The target is the putative HTH-type transcriptional regulator YybR, from bacteria.

Target sequence: MQAEYDVYEDKCPTRMVLDRLADKWSVLILDRLDNEAVRFNQLRRDIKGVSQKVLSQTLKKLERDGLISRTVFATVPVTVEYALTPLGKTLTDCVSELAHWAERNMDEVLAAQKSYDKTLD

Starting minibinder sequence: GYKIIVDVDKEFNEKLNMDVVVVNIEVIDENGNSAYLSYTYTDKGLDSIEYDDGLELSDDDLQYLKDYAKSVKDELLAQ

All structures and binding changes described here are computational predictions, not measurements.

The first mutant carries Tyr36Asn + Asp52Asn. Its predicted hold on the target is far tighter, and it becomes the current lead. The starting design has no reliable placement on YybR. Now binder Asn36 (strand 3) and Asn52 (strand 4) both hydrogen-bond to target Ser56. Asn36 also makes a backbone hydrogen bond to target Gln52, while Asn52 rests against target Lys53. Small neutral amides appear to suit this polar helix, although neither edit can be credited alone.

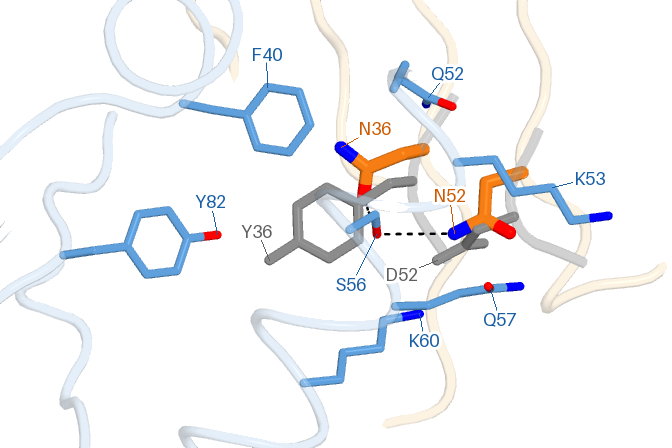
Tyr36Asn + Asp52Asn near target Gln52, Lys53 and Ser56, with old side chains gray, new ones orange and target residues blue. Dashes in these pictures mark polar contacts in a single prediction; the text counts only contacts that most of the models share.

Binding is next assessed for Ile5Leu + Asp7Ser, both in strand 1; this mutant is predicted to bind far less strongly than the current lead. Binder Ile5 lies against target Val78, Thr79 and Val80, while binder Asp7 forms a salt bridge with target Arg39 and hydrogen-bonds to the backbone of Phe40 and Asn41. The mutant cannot be placed reliably, plausibly because that carboxylate is gone, though leucine may contribute.

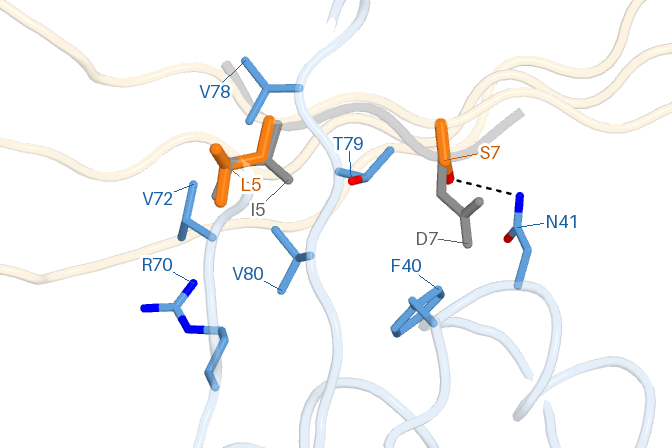
Ile5Leu + Asp7Ser beside target Phe40, Asn41, Val78 and Val80.

Here Val6Met + Glu50Ser is examined, and predicted binding is diminished. On binder strand 1, methionine keeps valine's contact with target Pro77 and its backbone pairing with Val78. On strand 4, serine hydrogen-bonds to target Gln52, where glutamate had rested. Elsewhere, binder Ser38 gains contact with Gln52, but binder Val22 and Asn36 lose their backbone hydrogen bonds to the target, which may outweigh the gains.

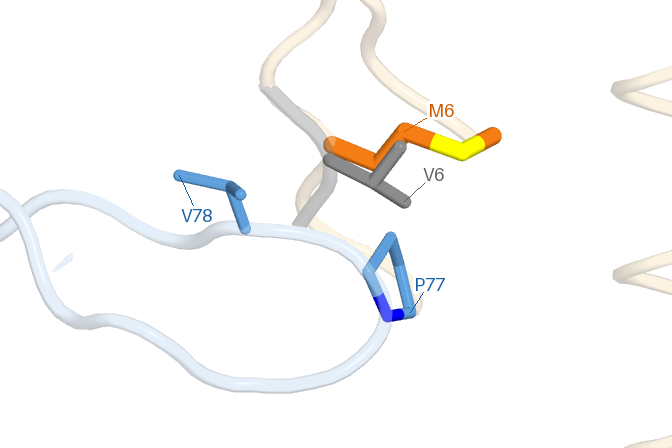
Val6Met beside target Pro77 and Val78.

The edit is Ser34Ala, in strand 3, and the modelled hold is looser. Alanine keeps the backbone hydrogen bond to target Lys60 but lacks the hydroxyl through which serine also bonds to it, the likely source of the loss.

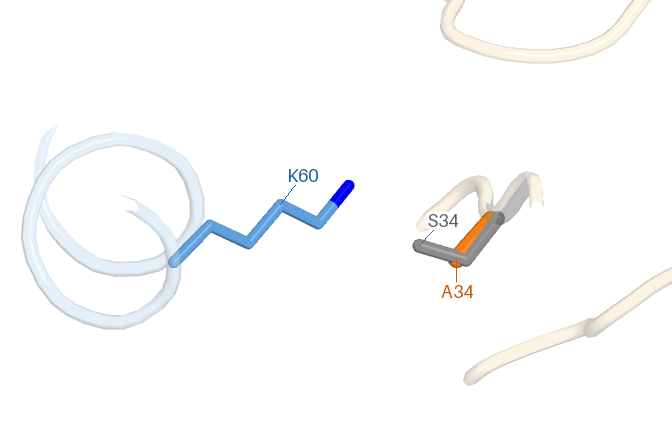
Ser34Ala beside target Lys60.

Assessed for binding, the Asp7His mutant is computed to be far weaker than the current lead. No dependable binding geometry remains. Bulkier and largely neutral, histidine probably cannot replace aspartate at target Arg39 and the adjoining backbone.

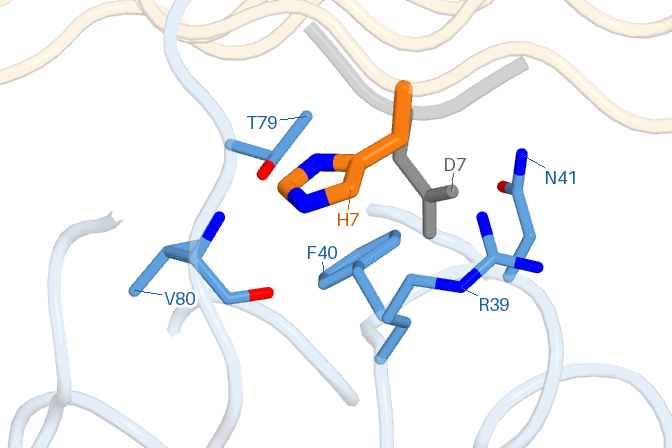
Asp7His, superimposed on the current lead's pose, near target Arg39, Phe40 and Asn41.

Val6Ile is examined next, and it reduces predicted binding. Isoleucine retains both the contact with target Pro77 and the backbone pairing with Val78, so the contacts do not explain the decline.

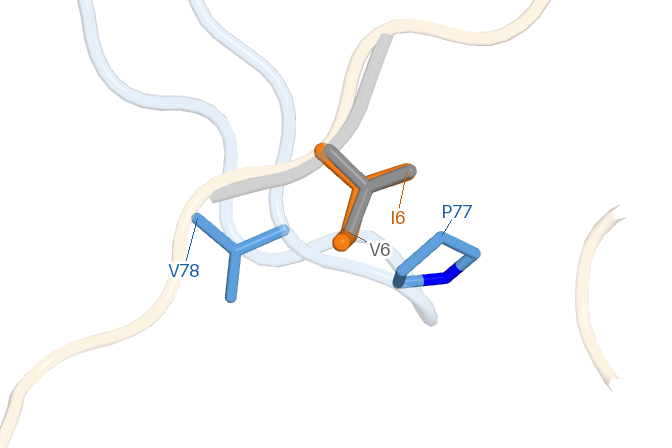
Val6Ile beside target Pro77 and Val78.

With Tyr68Leu, in the binder's helix, the expected hold is far looser. Tyrosine only grazes target Pro77, yet the mutant has no well-defined placement. So slight a contact hardly explains this; the aromatic ring may instead support the binder's own fold.

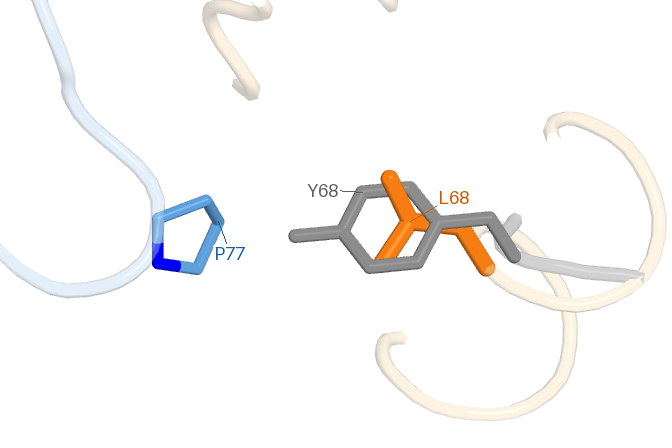
Tyr68Leu near target Pro77.

The Asp7Glu mutant is predicted to bind far less strongly than the current lead. The charge is conserved, but the docking becomes uncertain. Aspartate's shorter reach seems necessary to engage target Arg39 and the backbone of Phe40 and Asn41 together.

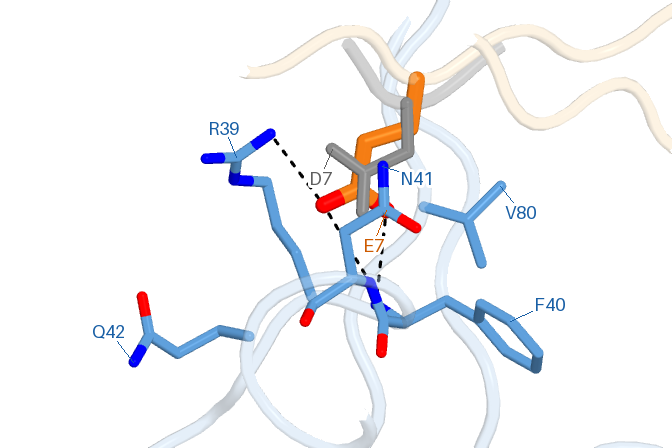
Asp7Glu near target Arg39, Phe40 and Asn41.

Here Glu26Trp, in strand 2, is examined, and modelled binding is greatly diminished. Glutamate forms a salt bridge with target Arg70, whereas tryptophan leaves the binder without a credible placement. Lost charge pairing, added bulk or both could be responsible.

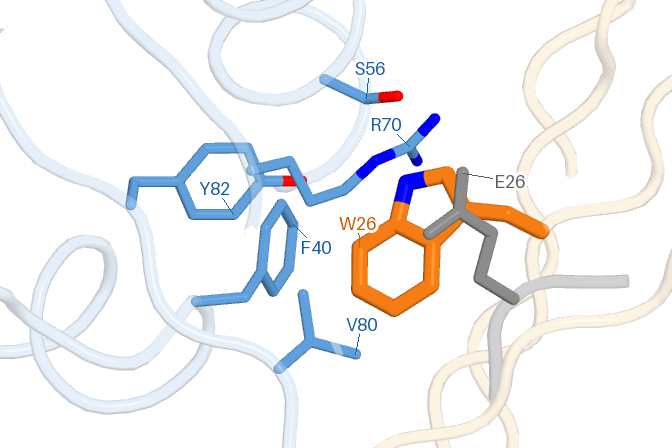
Glu26Trp near target Arg70, Val80 and Tyr82.

The edit is Asp9Glu, in strand 1, and the predicted hold is much looser. Aspartate pairs with target Arg39 and Arg45 and lies against the latter. Glutamate yields no reliable complex, suggesting that its extra methylene misplaces the charge between these arginines.

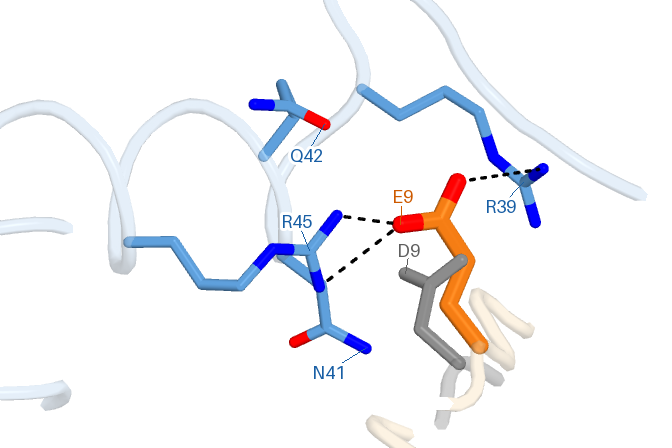
Asp9Glu near target Arg39, Asn41 and Arg45.

Binding is assessed for Ile4Phe + Val6Trp; the mutant is expected to bind far more weakly than the current lead. Binder Ile4 only brushes target Val78, while Val6 pairs with that residue's backbone and touches target Pro77. With both aromatics, placement is uncertain. Their bulk may disturb the pairing of strand 1, but their separate effects are unknown.

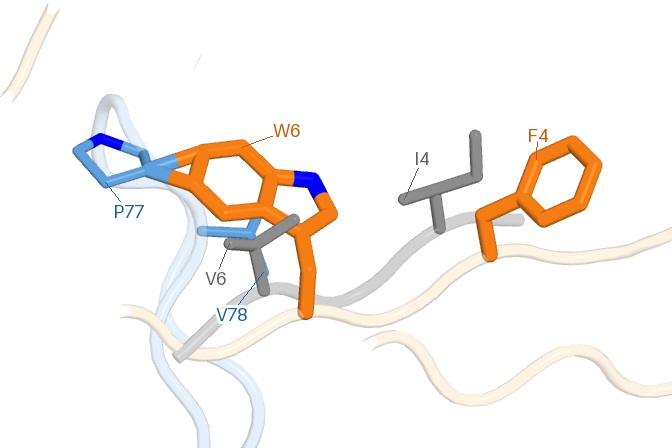
Ile4Phe + Val6Trp beside target Pro77 and Val78.

Asn36Asp + Leu37Phe, in strand 3, is examined, and computed binding is diminished. Aspartate keeps the contacts with target Ser56 and adds a salt bridge to Lys60, but loses the backbone hydrogen bond to Gln52. Phenylalanine, like leucine, only skims target Gln52. Binder Ser38 and Asn52 gain contacts with target Gln52 and Gln57, respectively, while binder Val22 and Ser34 lose backbone hydrogen bonds. The new charge pair apparently does not offset these losses.

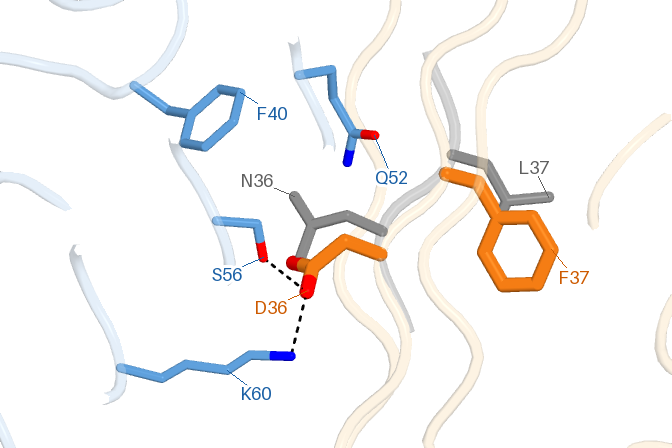
Asn36Asp + Leu37Phe near target Gln52, Ser56 and Lys60.

With Asn24Tyr, in strand 2, the predicted hold is tighter, and this mutant becomes the current lead. Asparagine touches target Phe40, whereas tyrosine spans both Phe40 and Gln52. Nearby, binder Asn36 trades its hydrogen bond to target Ser56 for one to Lys60, and binder Ser34 loses its backbone bond to that lysine. The ring's broader packing surface probably accounts for the gain.

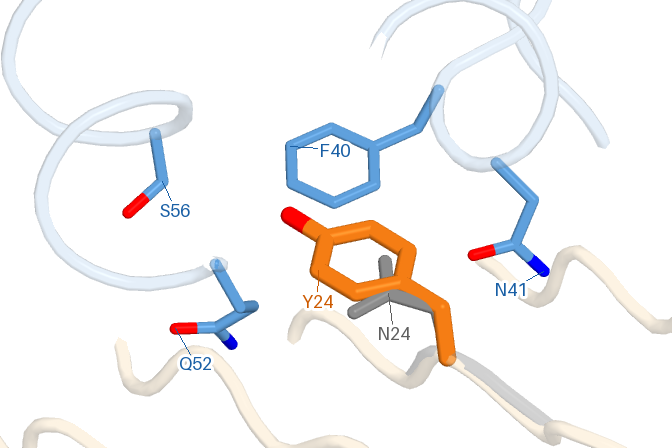
Asn24Tyr near target Phe40 and Gln52.

The Ile5Phe mutant is modelled as binding more strongly than the current lead and replaces it. Phenylalanine keeps isoleucine's contacts with target Val78 and Val80 and reaches Val72 in place of Thr79. Binder Asp9 also gains a hydrogen bond to target Asn41. The larger hydrophobic side chain seems to cover the valine patch more fully.

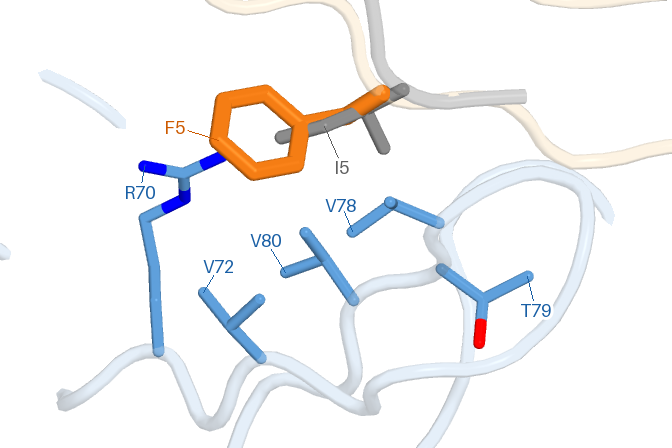
Ile5Phe near target Val72, Val78 and Val80.

Here Asp9Asn is examined, and predicted binding falls sharply. The amide resembles aspartate in size but cannot form its salt bridges with target Arg39 and Arg45, and no dependable complex emerges. Taken with Asp9Glu, this suggests that the position needs both negative charge and short reach.

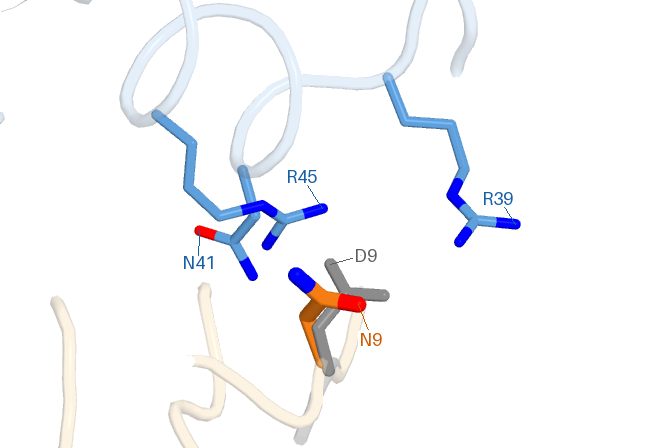
Asp9Asn, superimposed on the current lead's pose, near target Arg39, Asn41 and Arg45.

The edits are Val22Ser + Tyr68Phe. The computed hold is about the same, and the current lead is retained. On binder strand 2, serine keeps valine's backbone hydrogen bond to target Asn41, while Phe68 makes no persistent target contact. Binder Glu50 gains a salt bridge with target Arg44, perhaps balancing binder Asp9's loss of its bridge to Arg39, hydrogen bond to Asn41 and packing against Arg45. Tolerance of phenylalanine, unlike leucine, fits a structural role for the ring at position 68.

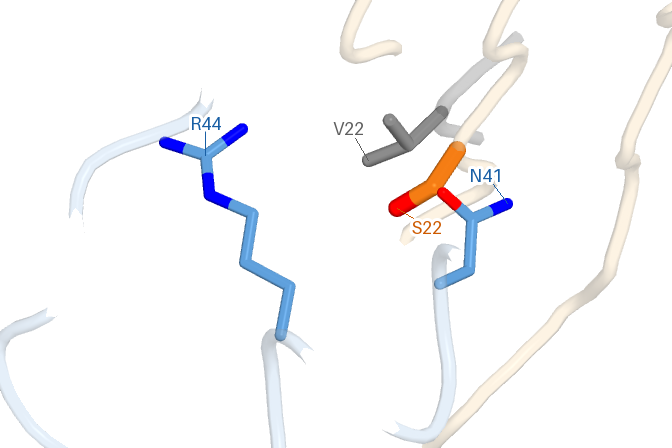
Val22Ser near target Asn41 and Arg44.

Binding is assessed for Glu11Pro, in strand 1; the mutant is predicted to bind far less strongly than the current lead. Glutamate forms salt bridges with target Arg44 and Arg45 and lies along the latter. Proline removes the charge and may distort the strand, either of which could explain why the mutant has no reliable placement.

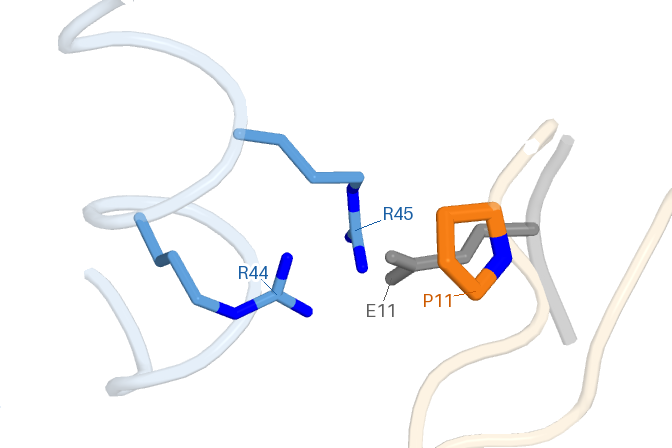
Glu11Pro, superimposed on the current lead's pose, near target Arg44 and Arg45.

The best design overall carries Ile5Phe + Asn24Tyr + Tyr36Asn + Asp52Asn. Its interface is confidently modelled, and it is predicted to bind far more strongly than the starting design.

Final sequence: GYKIFVDVDKEFNEKLNMDVVVVYIEVIDENGNSANLSYTYTDKGLDSIEYNDGLELSDDDLQYLKDYAKSVKDELLAQ

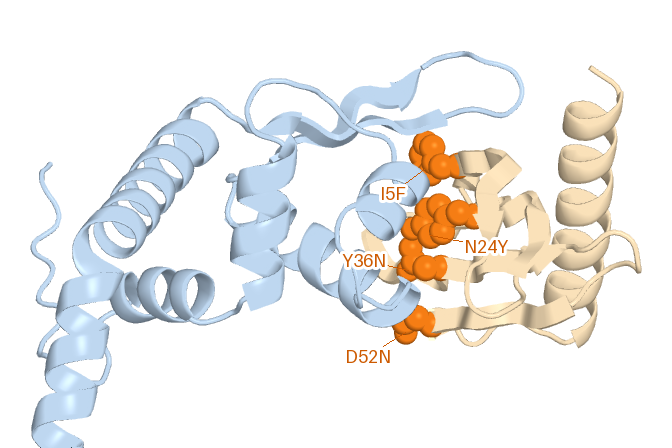
The whole final complex, with the target pale blue, the binder pale orange and side chains that differ from the start as orange spheres.

Against YybR, the predictions favor a binder whose first strand offers both acidic and hydrophobic side chains. Binder Asp7, Asp9 and Glu11 meet the patch formed by target Arg39, Arg44 and Arg45, with short aspartates preferred at positions 7 and 9. Binder Phe5 covers target Val72, Val78 and Val80, while a compact Val6 pairs with the target backbone. On strand 2, an aromatic Tyr24 suits target Phe40 and Gln52, and an acidic Glu26 suits target Arg70. Along the target helix from Gln52 to Lys60, the favored binder residues are small, neutral and polar: Ser34, Asn36 and Asn52.

The predictions disfavor neutralizing these acids, lengthening the two aspartates, enlarging binder position 6, placing proline at position 11 or removing the aromatic ring at position 68. They also suggest that a new side-chain contact may not repay the loss of backbone hydrogen bonds across the interface.